Improving a minibinder against a bacterial superoxide dismutase domain

The target, a bacterial protein containing a superoxide dismutase copper/zinc binding domain: MKRLLYLSAFLSLGAVTSCDDDETGEIIRLAHADLEAKSGSSLTGTVSFSQLNGRGVRVYVVVSGATPGLHAVHLHQNGDCSGPTAMNVGTHWNPTSEPHGRRGTPPFHRGDIGNITVNADGTGVLALTAEDWTIGGADASRDILNKAVIVHAGADDYVTQPSGNSGVHVGCGVVTDDL

The starting binder, 94 residues long: MAPSEEDRREARRELRQLMLEELRKAESEEAAAAIGRFFGMVDLILLQGKAVSKRDLEAIARRLGIKPSQLRRMRRKMKKAARELGVPELFTDV

Structure prediction before any mutation:
Amino acid sequence: MKRLLYLSAFLSLGAVTSCDDDETGEIIRLAHADLEAKSGSSLTGTVSFSQLNGRGVRVYVVVSGATPGLHAVHLHQNGDCSGPTAMNVGTHWNPTSEPHGRRGTPPFHRGDIGNITVNADGTGVLALTAEDWTIGGADASRDILNKAVIVHAGADDYVTQPSGNSGVHVGCGVVTDDL
Amino acid sequence: MAPSEEDRREARRELRQLMLEELRKAESEEAAAAIGRFFGMVDLILLQGKAVSKRDLEAIARRLGIKPSQLRRMRRKMKKAARELGVPELFTDV
Repeated sequence: MKRLLYLSAFLSLGAVTSCDDDETGEIIRLAHADLEAKSGSSLTGTVSFSQLNGRGVRVYVVVSGATPGLHAVHLHQNGDCSGPTAMNVGTHWNPTSEPHGRRGTPPFHRGDIGNITVNADGTGVLALTAEDWTIGGADASRDILNKAVIVHAGADDYVTQPSGNSGVHVGCGVVTDDL
Repeated sequence: MAPSEEDRREARRELRQLMLEELRKAESEEAAAAIGRFFGMVDLILLQGKAVSKRDLEAIARRLGIKPSQLRRMRRKMKKAARELGVPELFTDV
């Protein structure tokens, strides 16, 4: 029944083609970043960002082709992954001039995320909600669009300034609006 | 026929919309995290230019604790979306 399938598709497309305001005027936004290998790594990855009205951006990082162990993940201020080492991304995104730290225990950079655990098969997943972020919006100090997601070669130690002694960039992707 | 880059981009965008639908239904933060990780792993396979097999989806769901009934529903929706976008080959039955 081709007509029934098209009707279902229209309902699905309706949800895709609009900024999805929930029943009470809730604003729903989506963004993503596609991670590319840097500094000679084999890393690939995807990052999804979703926001419901009120607060917080849900973040899901998935990587493969990474070395086993902990890898730091941060937002850097410039969405410019050019170059073999992604050197144009700038420092950790830090609009409030905080020291580097552990997300959830102030002080920490707005761009501080934490560590993704990579298994022996080279895959890793990380999920969190960042309550201090928005996707777009009027407050540029909270807006993650056009920041860079960086996956580092080493772990974030949560204390060493300014980057947690995390090492070189092994993955980079620009936070891109899904409008 | 191999999907164009634009076809893959549209399919991946639809995948993220389906993820949002499932996240809205999640009954706990643990369930939401499993859903987000599931769709992220599927999205990564597509980003790498590969097709997503039924076996891949079953292995991912088992690892993440996603119930078989939920997997069947999600797979049905992903296959339907891919077919309607003209790229049914992105989701295979092997």

The site is mostly a face of target strands, with L30, Y60, V62 and V125 among polar residues such as D34, T44 and T46. The binder's first helix lies across target I28, L30 and H32 and reaches D178, while its second runs from target R58 toward T44. Residues belong to the binder unless identified as the target's. All structures and binding changes here come from a computational model, and none is measured.

Problem. What does L47K, in the second helix, do to the starting design?

Solution. Predicted binding is greatly improved. Leucine merely rests against target D34 and T46. Lysine keeps those contacts, adds a salt bridge to target E36, and hydrogen-bonds to target T44 and the L35 backbone. A positive, hydrogen-bonding side chain probably suits this acidic, polar patch better than a hydrocarbon. The variant becomes the best design so far.

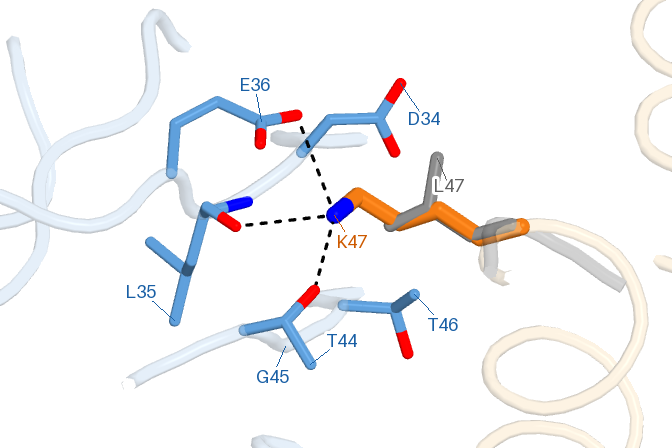
L47K near target D34, L35, E36, T44 and T46, with the old side chain gray, the new one orange and target residues blue. Only one of the repeated predictions is pictured each time, with dashes for its possible hydrogen bonds; the text counts only contacts that most of the models share.

Problem. How does the best design so far respond to E10R in the first helix with M41L in the second?

Solution. The pair is predicted to be neutral. Position 10 has no lasting contact with the target in either form. Leucine at 41 covers target V62 and V125 as methionine does, so either nonpolar side chain seems adequate. Neither change is kept.

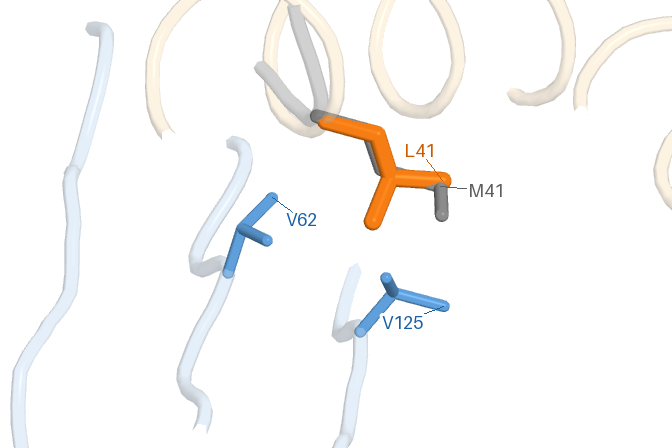
M41L beside target V62 and V125.

Problem. What follows from D43N in the second helix and R63L in the third?

Solution. There is a large predicted loss, and the variant is dropped. D43 had rested on target T46, close to the like charge of target D34, and R63 had hydrogen-bonded to target T123. The model cannot place the new binder reliably, so its contacts are unknown, and the two effects cannot be separated.

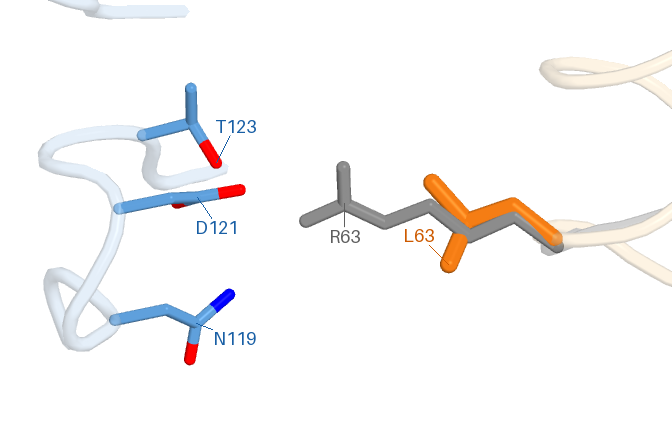
R63L overlaid on the earlier pose, near target N119, D121 and T123.

Problem. How does A33V, in the second helix, fare?

Solution. It underperforms in silico and is set aside. Alanine only grazes target Y60 and A127, whereas valine sits against A127. That added contact does not explain the result.

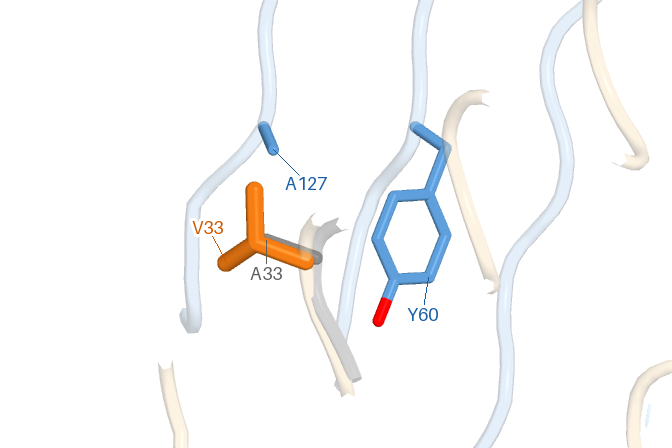
A33V with target Y60 and A127.

Problem. What is the effect of D43S alone?

Solution. It is predicted to be strongly deleterious. The binder settles into a different pose, with serine just brushing target T44 in place of the contact with target T46. Both variants that remove D43 fare badly, which suggests that it helps position the binder despite the negative charge nearby. D43 stays.

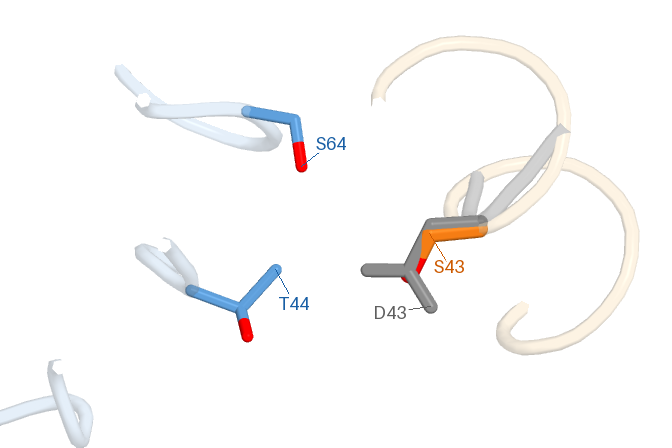
D43S near target T44 and S64, with the old binder overlaid on the new pose.

Problem. What happens when R24K, in the first helix, accompanies A33L?

Solution. Predicted binding is reduced. Lysine still meets target I28 but lacks arginine's salt bridge to target E26. Leucine reaches target A127 and L128, while elsewhere M19 leaves target S48 and L23 leaves target Y60. These losses may outweigh the new contacts, though either change could be responsible. Both are discarded.

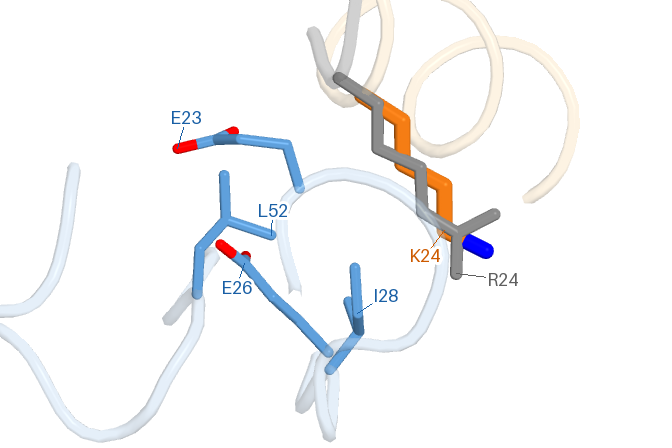
R24K with target E26, I28 and L52.

Problem. What do R24S and L44K do together?

Solution. They are expected to hurt badly, and neither is kept. No dependable pose emerges. R24 had contacted target E26 and I28, and L44, in the second helix, had nestled among target T44, G45, T46, V62 and V63. Burying a charge there is plausibly costly, but lysine is not tested alone.

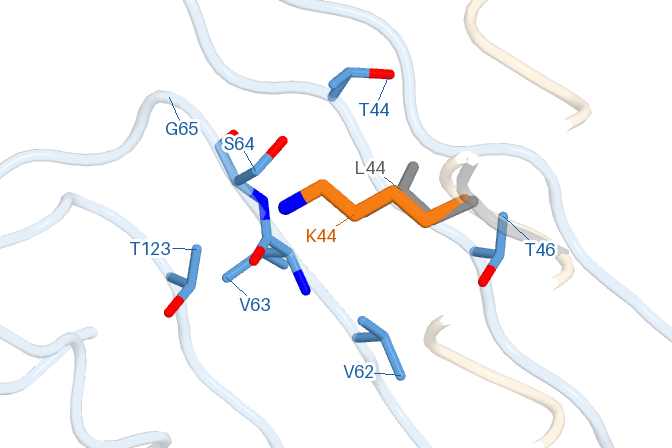
L44K overlaid on the earlier pose, near target T44, T46, V62 and V63.

Problem. How do L20R in the first helix and R37F in the second perform?

Solution. The variant outperforms the best design so far in silico and replaces it. Arginine at 20 retains leucine's packing on target I28 and L30 and adds a hydrogen bond to the I28 backbone. At 37, arginine had touched only target V125, while phenylalanine spreads over target Y60, V125, L126 and A127. A ring should suit that largely nonpolar surface, but the credit belongs to the pair.

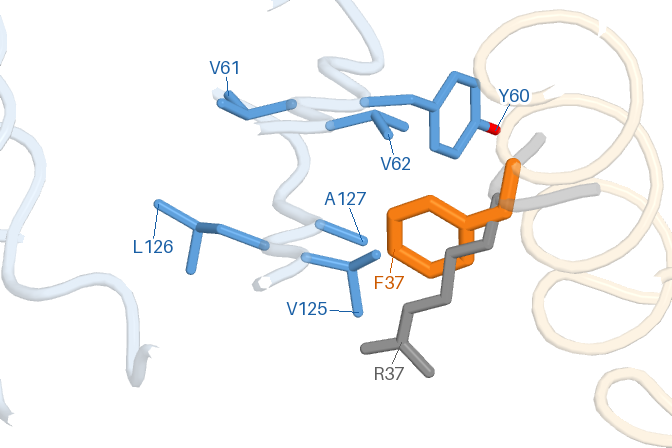
R37F with target Y60, V125, L126 and A127.

Problem. What comes of L23M, in the first helix, combined with K47E?

Solution. Predicted binding is sharply reduced, with no trustworthy pose, so both changes are rejected. L23 had only skimmed the target, while K47 had made a salt bridge and several hydrogen bonds. Glutamate would face target D34 and E36, making repulsion a likely cause, although methionine may contribute.

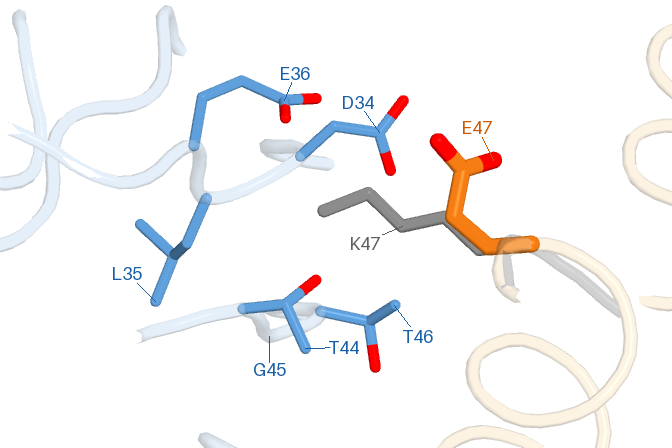
K47E overlaid on the earlier pose, near target D34, L35, E36 and T44.

Problem. What does R24M do on its own?

Solution. Predicted binding is essentially unchanged. In the current design, arginine's one steady partner is target I28, and methionine packs there too. The charge appears dispensable in this setting, but R24 remains.

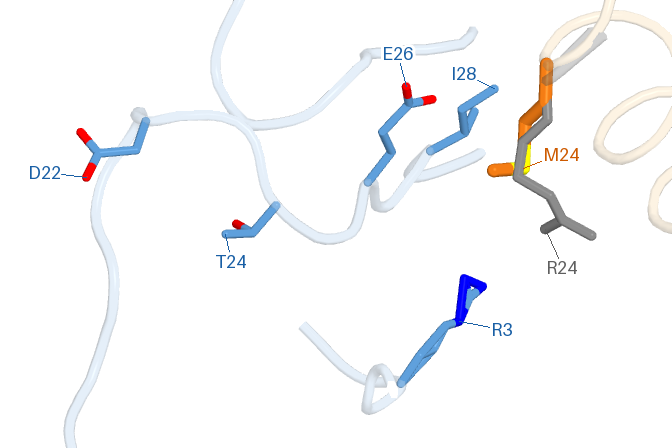
R24M with target E26 and I28.

Problem. What is the result of F37W?

Solution. The change is predicted to be neutral and is not adopted. Tryptophan covers the same four target residues and hydrogen-bonds to the target L126 backbone, while A32 loses its backbone hydrogen bond to target Y60. Either ring seems to serve this patch.

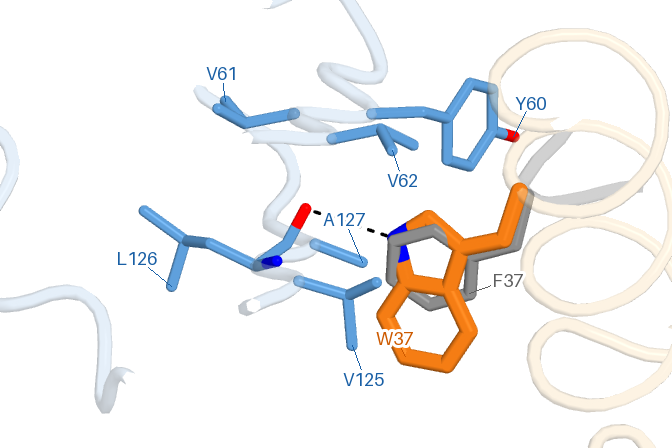
F37W with target Y60, V125, L126 and A127.

Problem. How does Q48E, in the second helix, compare?

Solution. It brings no clear predicted gain or loss, so Q48 stays. Both side chains lie against target T44. Glutamine hydrogen-bonds to target S64 and glutamate to target T44, apparently an even trade.

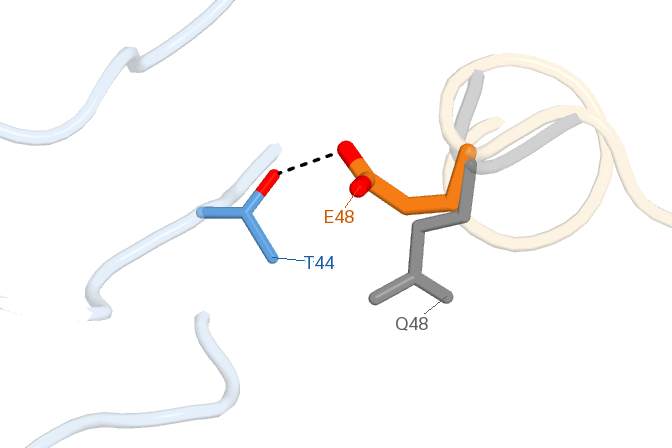
Q48E beside target T44, with the old binder overlaid on the new pose.

Problem. What happens with R24A plus E29Q, in the second helix?

Solution. The pair is expected to hurt and is dropped. Alanine hardly reaches target I28, and glutamine gives up the salt bridge to target R58 without finding another partner. Either loss could matter.

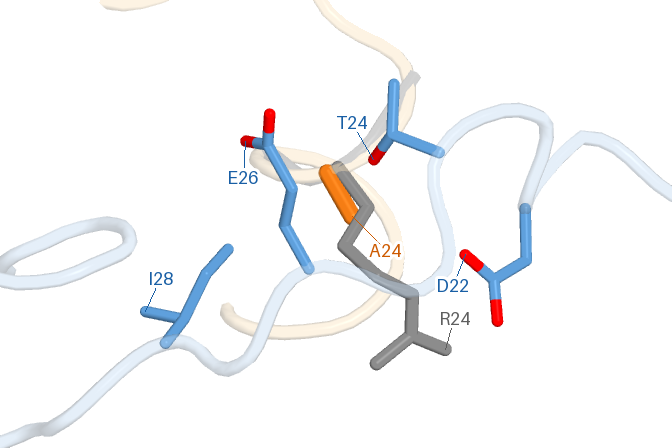
R24A with target E26 and I28.

Problem. What do R16Q and M19W, both in the first helix, produce?

Solution. Predicted binding falls steeply. R16 had packed on target H32 and formed a salt bridge with target D178, whereas glutamine lies against target L30 and L179. Tryptophan adds target Y60 to methionine's contacts with target L30 and S48. The pose shifts, separating G40 and D43 from target T46, and L44 from target T44. The lost charge, the added bulk or both may dislodge the binder. Neither change is kept.

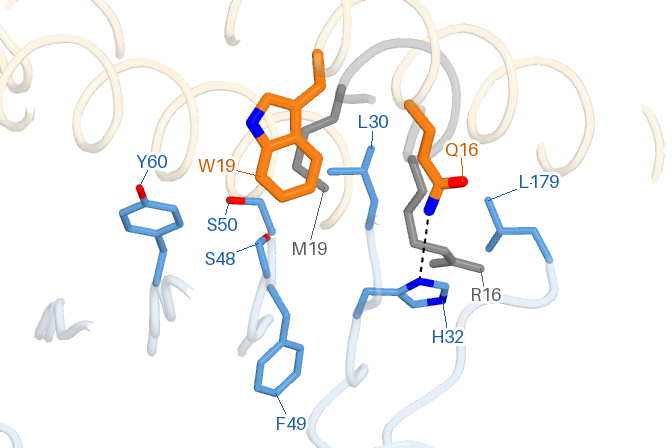
R16Q and M19W with target L30, H32, S48, Y60 and L179.

Problem. How does A33V fare in the design that now carries R20 and F37?

Solution. This time it is predicted to be beneficial, and it is kept. Alanine only grazes target Y60, while valine again packs on target A127. R24 gains a hydrogen bond to the target E26 backbone, although E29 loses its salt bridge and A32 and K47 each lose a hydrogen bond. The contacts do not clearly explain the reversal. F37, one helical turn away and also on target A127, may give valine a better setting.

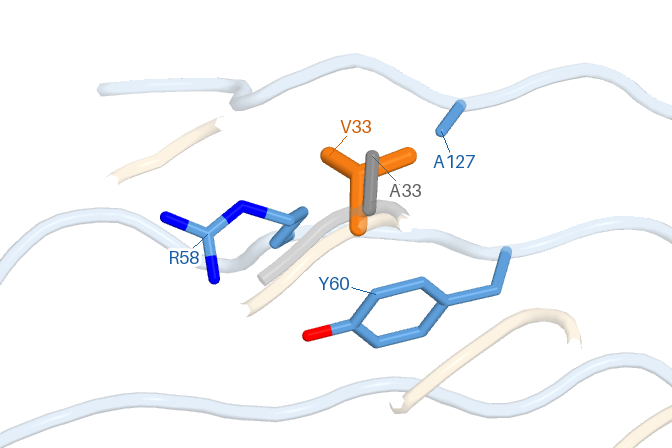
A33V with target R58, Y60 and A127.

The best design overall carries L20R, A33V, R37F and L47K. It far outperforms the starting design in silico, and its interface is predicted with confidence.

Its sequence: MAPSEEDRREARRELRQLMREELRKAESEEAAVAIGFFFGMVDLILKQGKAVSKRDLEAIARRLGIKPSQLRRMRRKMKKAARELGVPELFTDV

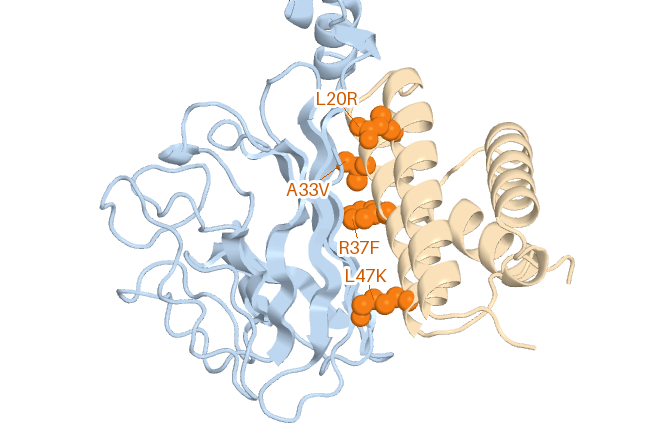
The final complex, with the target pale blue, the binder pale orange and side chains that differ from the start shown as orange spheres.

For this target, the predictions favor a positive, hydrogen-bonding side chain at 47, facing target D34, L35 and T44, with D43 and L44 preserved against target T46. They favor an aromatic ring at 37 over target Y60 and V125, and a nonpolar residue at 41 on target V62. Valine at 33 helps only in the design with R20 and F37. Along the first helix, they favor keeping R16 by target D178, M19 on target L30, and long side chains at 20 and 24 against target I28.

The predictions argue most directly against serine at 43. Evidence from paired changes also discourages a negative charge at 47, lysine at 44, and glutamine at 16 with tryptophan at 19.